# Mutations at the interface of a nanobody and a nucleotidyltransferase domain protein

Target, a polymerase beta nucleotidyltransferase domain-containing protein from Ignavibacteriota: MQNKALNIINEINKVLEETYSDFKGIYFFGSQSKNINPIESDYDLALIFSRKIDRKFKNEIIDLIYGFDLKYEVVLDVKIFSESEIKNPITPFRRKIKNEGFFYGV

Starting binder, a 125-residue nanobody (VHH): QVQLVESGGGLVQAGGSLRLACIASGRVSSIKAMAWFRQAPGKEREFVAAINWREGNTYYGESVKGRFTISRDNAKNTVYLQMNRLKPEDTAVYFCAASFPEASIPGIIRLYLFWGQGTQVTVSS

The predicted pose of the binder on its target:
Amino acid sequence: MQNKALNIINEINKVLEETYSDFKGIYFFGSQSKNINPIESDYDLALIFSRKIDRKFKNEIIDLIYGFDLKYEVVLDVKIFSESEIKNPITPFRRKIKNEGFFYGV
Amino acid sequence: QVQLVESGGGLVQAGGSLRLACIASGRVSSIKAMAWFRQAPGKEREFVAAINWREGNTYYGESVKGRFTISRDNAKNTVYLQMNRLKPEDTAVYFCAASFPEASIPGIIRLYLFWGQGTQVTVSS
Repeated sequence: MQNKALNIINEINKVLEETYSDFKGIYFFGSQSKNINPIESDYDLALIFSRKIDRKFKNEIIDLIYGFDLKYEVVLDVKIFSESEIKNPITPFRRKIKNEGFFYGV
Repeated sequence: QVQLVESGGGLVQAGGSLRLACIASGRVSSIKAMAWFRQAPGKEREFVAAINWREGNTYYGESVKGRFTISRDNAKNTVYLQMNRLKPEDTAVYFCAASFPEASIPGIIRLYLFWGQGTQVTVSS
């Protein structure tokens, strides 16, 4: 059985690694990461970079991810964090991603 | 939901010229860059040219600089490749490709998620 989510994550990982030298990897979290709702089209991803995340960079990544939404007819709900933000998770949401997510590194 | 259709390929004598066109349809408003790649038999796809949609910045592969010109018509959602002083080495299938982010590194093939079917260009000696 092909895992559509893992194929999409692998493609995103490859393009981000090739494009951005400070890309660190992807957390896959939420119900789709646990195969609880296999019919649901929403995939929750956290993309990790070593740089400080500003609005211009965030918008560039959102543009890139929207291409995958259209190509695969899915909804990718992405968050973008610096490495420091996920290492020291200040919020319950960040702690959930770090503790419960599946990490796919470079 | 993005379709790219190439046209303008054919047979031409060395030293001649040819103009390729690529028409984009579907969700075209999100496209930020378009490019041409080419593939000769037995070789990997090679970057030819790219254009960023909003600002119009252009980029060229080394083997085509000075001979090829990429341009766009935003009203027709069309990109063109003017190919001058053609050589037998330019013989290939030419593919149009689209990228949703701007092409900061235009030769990265994985940035282009949508591709046309290709058009054959054959340059006879």

The site lay mainly on two helical stretches of the target. One carried Lys14, Val15, Glu18 and Thr19. The other ran from Glu60 to Lys71, with Leu64, Tyr66, Gly67, Phe68 and Leu70 forming a largely nonpolar surface. The starting binder met both stretches with CDR3, while CDR1 reached target Asp63, Tyr66 and Leu70. Numbering is sequential along each chain and follows no antibody scheme.

All structures and binding outcomes were computed, and none was tested experimentally. Each variant was compared with its parent, the best design up to that point.

## CDR3 and CDR1 along the Glu60–Lys71 helix

The Pro101Asn variant was predicted to associate with the target far less readily than its parent. In CDR3, Pro101 had rested against target Leu64, and with asparagine the complex could not be modelled reliably. Proline offers a nonpolar ring and restrains the backbone, so both packing and loop shape may have suffered.

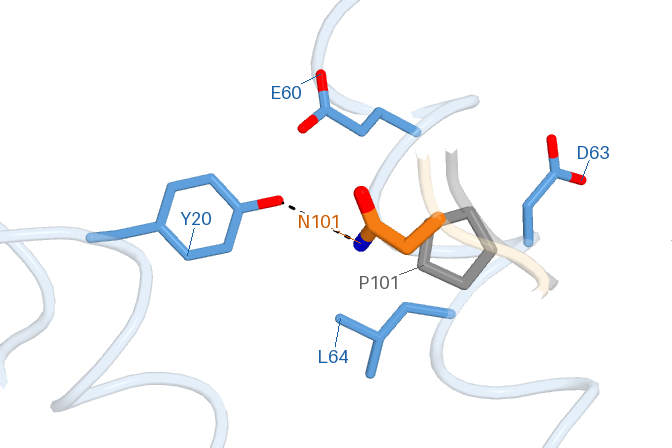
Pro101Asn near target Tyr20, Glu60, Asp63 and Leu64, with the old side chain in gray, the new one in orange and target residues in blue. Dashes in these pictures mark polar contacts in a single prediction; the discussion ignores those that don't recur across predictions.

Swapping in Ser30Gly made the nanobody a stronger predicted binder, and the mutation was carried forward. Ser30 of CDR1 had lain against target Tyr66, whereas glycine made no consistent contact. The contacts did not explain the gain, although greater backbone freedom may have helped the loop settle.

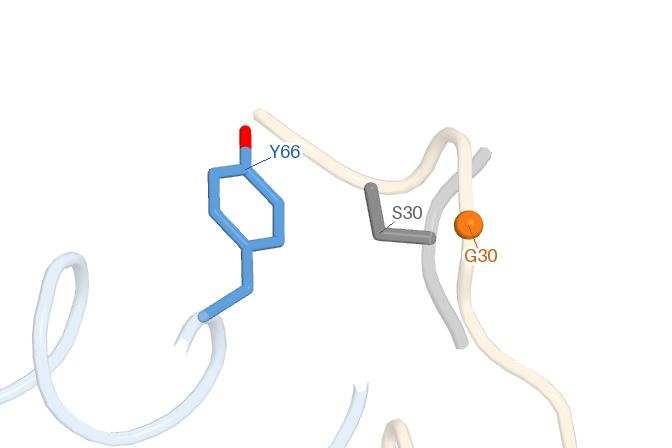
Ser30Gly beside target Tyr66.

With Leu113His, the modelled interaction suffered greatly. This CDR3 leucine had covered target Gly67 and Phe68, and the variant had no dependable bound arrangement. A helical glycine leaves a shallow hollow, which probably suited leucine better than a flat, polar imidazole.

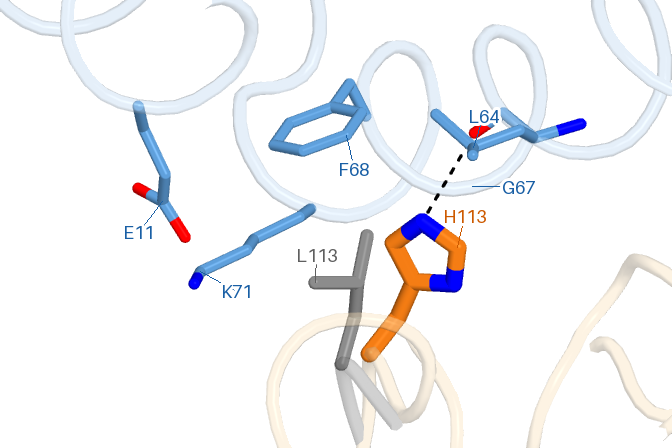
Leu113His with target Leu64, Gly67, Phe68 and Lys71.

## CDR3 at the charged edges of the site

Applied to the parent, Arg110Tyr strongly disfavored predicted binding. Binder Arg110 had formed a salt bridge with target Glu18. Tyrosine lay against target Lys14, Val15 and Glu18 and hydrogen-bonded to Lys14, while binder Leu111 lost contact with target Val15. The new contacts apparently could not replace the charge pair and the neighboring nonpolar packing.

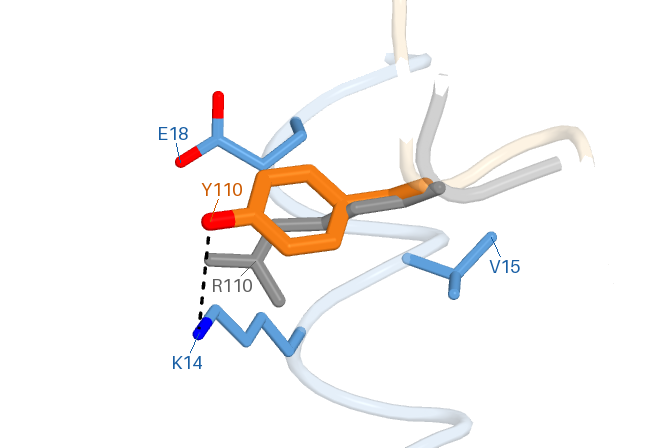
Arg110Tyr with target Lys14, Val15 and Glu18.

Phe114Tyr was a loser for predicted binding, by a wide margin. Phe114 of CDR3 had packed against target Leu70 and Lys71; tyrosine kept only Lys71 and hydrogen-bonded to its backbone. Binder Gln1 also gained a hydrogen bond to that backbone, and binder Ile108 reached target Thr19. The result suggested that nonpolar contact with Leu70 was worth more than these additions.

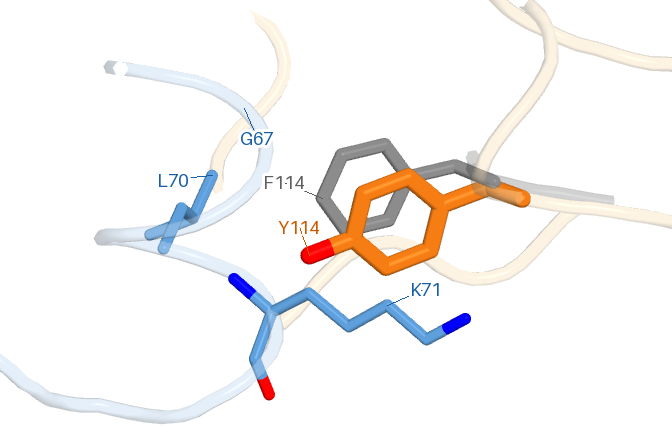
Phe114Tyr with target Gly67, Leu70 and Lys71.

## The middle of CDR3 and the nonpolar patch

The Glu102Gly/Ser104Thr variant was predicted to associate less readily than the parent. Within CDR3, a glancing contact with target Glu60 passed from position 102 to position 104, and binder Leu111 again lost target Val15. That loss or a loop loosened by glycine may have been responsible, but the two mutations were not tested separately.

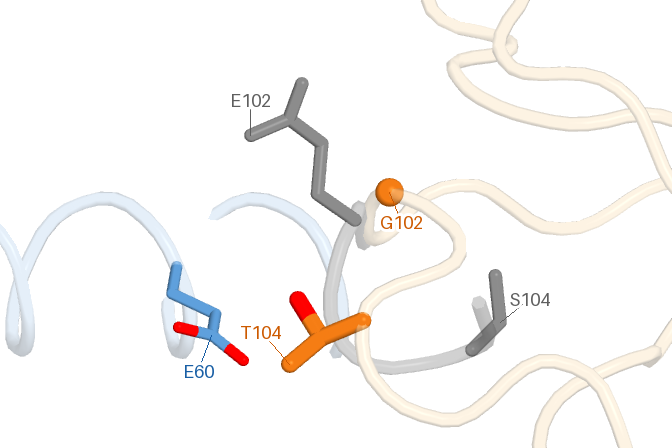
Glu102Gly/Ser104Thr near target Glu60.

Introducing Arg27Gly/Leu113Pro left a much weaker predicted binder. Arg27 of CDR1 had touched target Leu70, and binder Leu113 had covered target Gly67 and Phe68. The variant could not be placed reliably on the target. Its decline was consistent with the earlier sensitivity of position 113, although removing the arginine side chain may also have contributed.

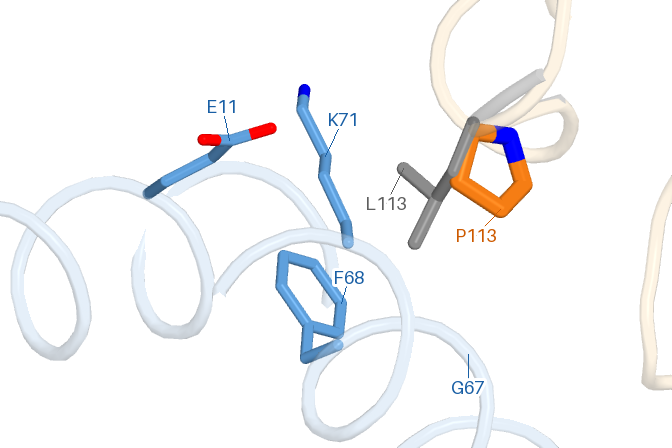
Leu113Pro, with the variant superimposed on the parent's pose, near target Glu11, Gly67, Phe68 and Lys71.

With Ile105Lys, the modelled interaction benefited, and this variant became the parent. Ile105 of CDR3 had made no lasting contact, whereas lysine hydrogen-bonded to the backbone of target Thr19. Binder Ile108 also gained contact with Thr19, and binder Leu113 with target Lys71. A long side chain with a polar tip plausibly suited this position better than an unengaged hydrophobic one.

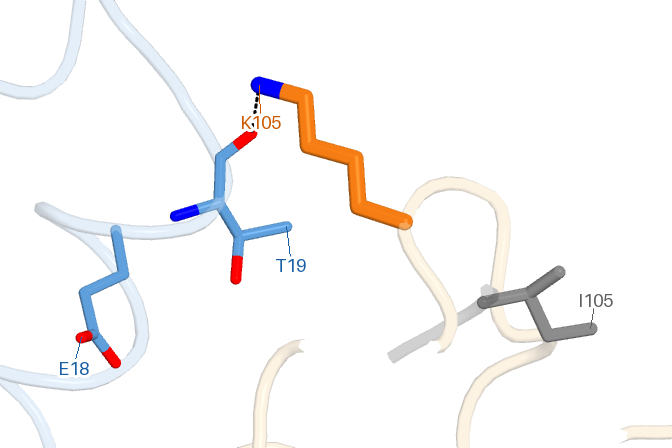
Ile105Lys, with the previous binder superimposed on the new pose, near target Glu18 and Thr19.

In this new parent, Phe100Tyr/Ile108Arg strongly disfavored predicted binding. Phe100 of CDR3 had sat on target Tyr66, Gly67 and Leu70, and binder Ile108 on target Glu18 and Thr19. No credible complex emerged for the variant. Both mutations added polarity and length at packed positions, and either could have disturbed the fit.

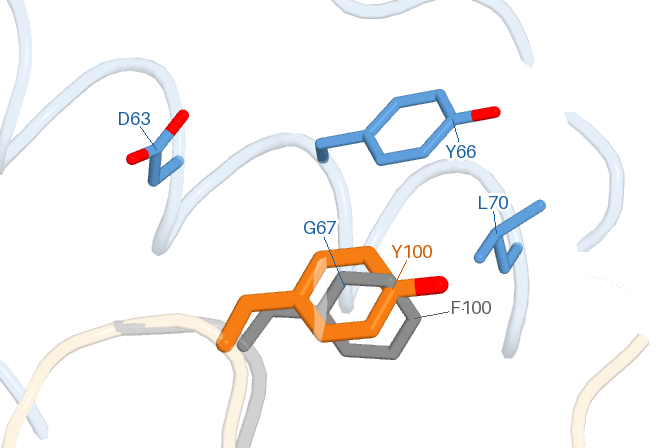
Phe100Tyr with target Asp63, Tyr66, Gly67 and Leu70.

Phe100Asn lost heavily to the parent in predicted binding. The binder's asparagine still touched target Gly67 and hydrogen-bonded to the backbone of target Asp63, but it no longer reached Tyr66 or Leu70. A small amide seemed a poor substitute for a ring spanning this nonpolar surface.

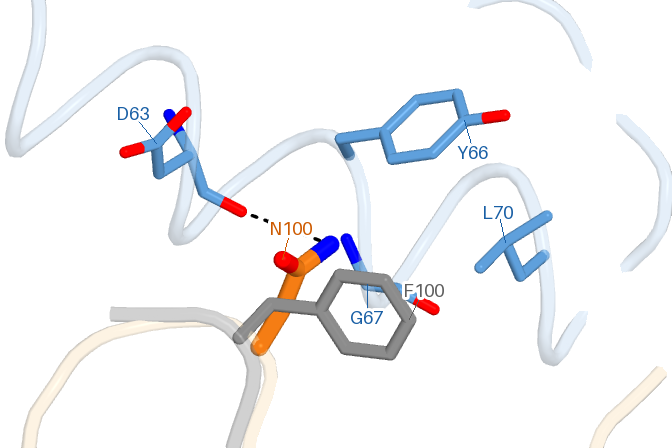
Phe100Asn with target Asp63, Tyr66, Gly67 and Leu70.

## CDR3 near target Glu18, Thr19 and Glu60

The Arg110Asp variant was expected to associate less readily than the parent. Binder Arg110 had paired with target Glu18 and packed against target Lys14 and Val15, despite the lysine's like charge. Aspartate reversed the arrangement, pairing with Lys14 while lying close to Glu18, and did not reach Val15. Binder Pro101 also lost contact with target Asp63, and binder Leu113 with target Lys71. The alternative salt bridge may have compensated in part, since the penalty was milder than with tyrosine.

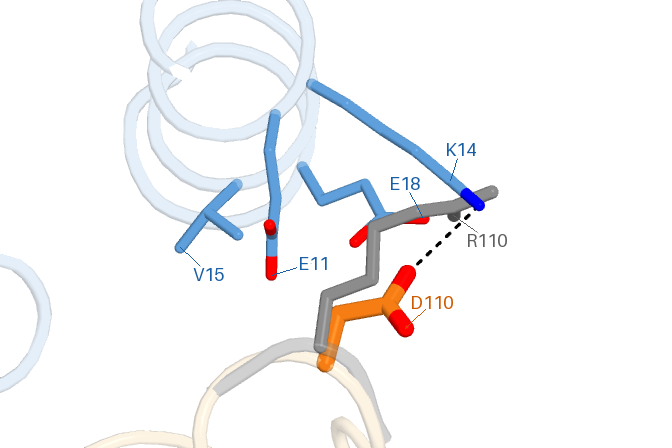
Arg110Asp with target Glu11, Lys14, Val15 and Glu18.

Swapping in Glu102Leu/Ala103Thr gave a stronger predicted binder, and both mutations were kept. Neither CDR3 position had made steady contact in the parent. Thr103 now packed against target Thr19 and Glu60, and Leu102 grazed Glu60, although binder Lys105 lost its hydrogen bond to Thr19. The gain may have come from threonine bridging the two helices, from removing a negative charge near Glu60, or from both.

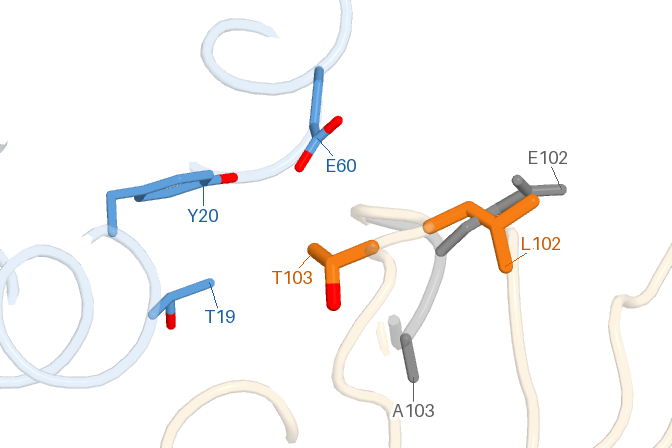
Glu102Leu/Ala103Thr with target Thr19, Tyr20 and Glu60.

With Thr103Tyr, the computed interaction suffered severely. Tyrosine retained the contacts with target Thr19 and Glu60 and extended to Tyr20 and Leu64. However, binder Pro101, Ile108 and Leu111 lost their respective contacts with target Asp63, Thr19 and Val15. The bulky ring probably made room for itself by displacing other parts of CDR3.

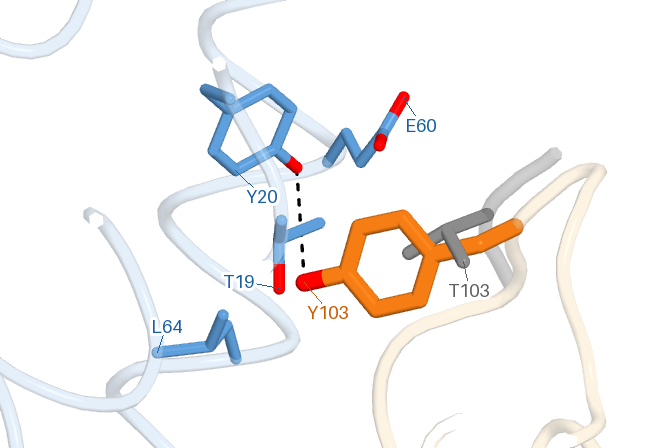
Thr103Tyr with target Thr19, Tyr20, Glu60 and Leu64.

## CDR3 packing across both helices

Applied to the parent, Arg110Met/Phe114Leu strongly disfavored predicted binding, and no well-defined complex was obtained. Methionine could not reproduce the salt bridge from binder Arg110 to target Glu18, and leucine offered less surface than binder Phe114 had presented to target Leu70 and Lys71. Both positions had been sensitive to other single mutations, so neither could be assigned the whole loss.

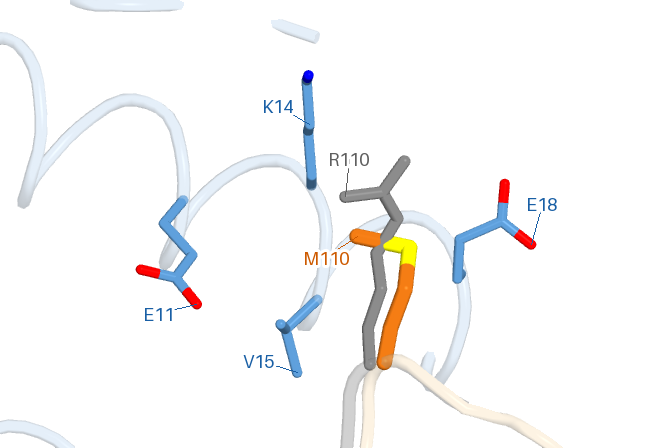
Arg110Met with target Glu11, Lys14, Val15 and Glu18.

Phe100Trp/Leu113Met came out far behind the parent in predicted binding. Binder Phe100 and Leu113 had shared target Gly67, the former also covering Tyr66 and Leu70 and the latter Phe68 and Lys71. The variant found no convincing position on the target. Both replacements were hydrophobic, which suggested that size and shape also mattered at one or both positions.

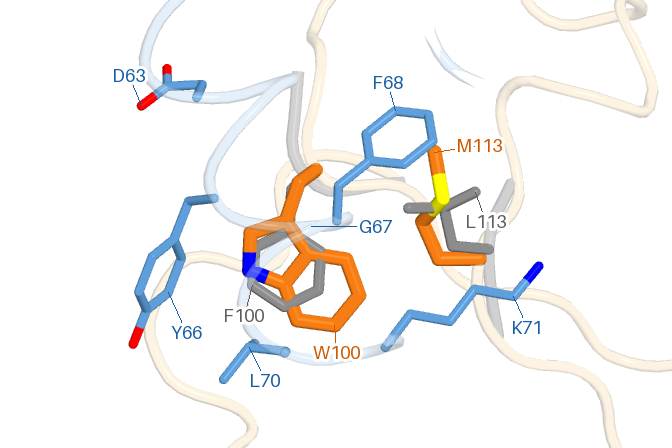
Phe100Trp/Leu113Met with target Tyr66, Gly67, Phe68, Leu70 and Lys71.

The Leu111Val variant was predicted to associate far less readily than the parent. Binder Leu111 had packed against target Val15, whereas valine only brushed Val15 and Thr19. Binder Thr103 and Ile108 both lost target Thr19, and binder Pro101 lost target Asp63. The shorter, beta-branched side chain apparently changed how the surrounding loop was seated.

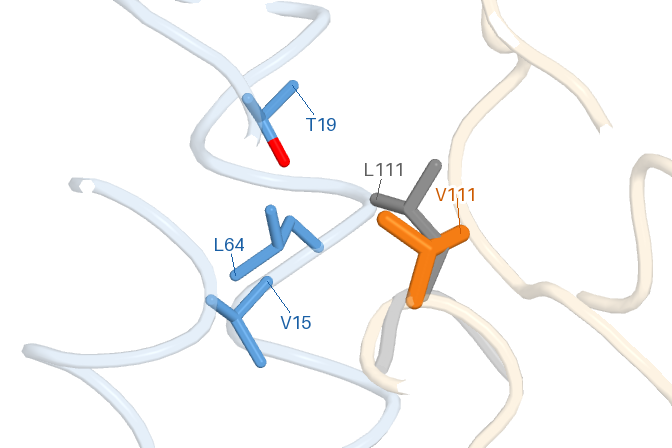
Leu111Val with target Val15, Thr19 and Leu64.

## The whole interface

The best design carried Ser30Gly/Glu102Leu/Ala103Thr/Ile105Lys. Its interface was modelled with confidence, and its predicted binding was far better than that of the starting nanobody.

Final sequence: QVQLVESGGGLVQAGGSLRLACIASGRVSGIKAMAWFRQAPGKEREFVAAINWREGNTYYGESVKGRFTISRDNAKNTVYLQMNRLKPEDTAVYFCAASFPLTSKPGIIRLYLFWGQGTQVTVSS

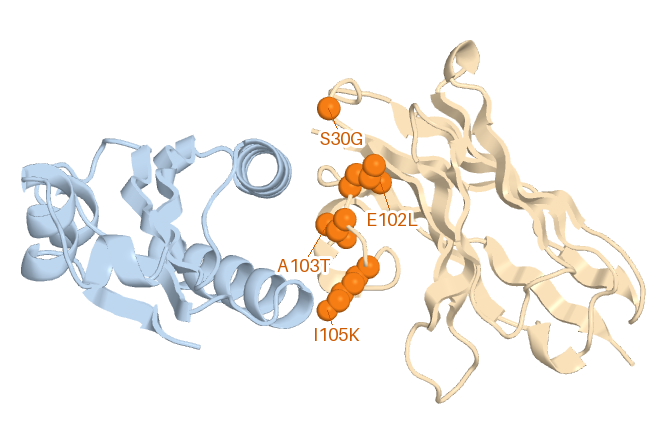
The final complex, with the target in pale blue, the binder in pale orange and side chains that differ from the start as orange spheres.

The predictions favored a closely fitted nonpolar core in CDR3: phenylalanine at 100 over target Tyr66, Gly67 and Leu70, proline at 101 against Leu64, leucine at 111 on Val15, leucine at 113 over Gly67 and Phe68, and phenylalanine at 114 on Leu70 and Lys71. Beside this core they favored arginine at binder position 110, paired with target Glu18. Binder Lys32 formed a salt bridge with target Asp63 but was never varied, and binder Arg27 and Ile108 were never varied alone.

The predicted gains came from binder positions outside the core: glycine at 30, lysine at 105, and leucine at 102 together with a compact threonine at 103. The predictions argued against adding polarity or changing side-chain size in the core, replacing the arginine at 110, or placing a large ring at 103. New hydrogen bonds did not compensate when established packing was lost.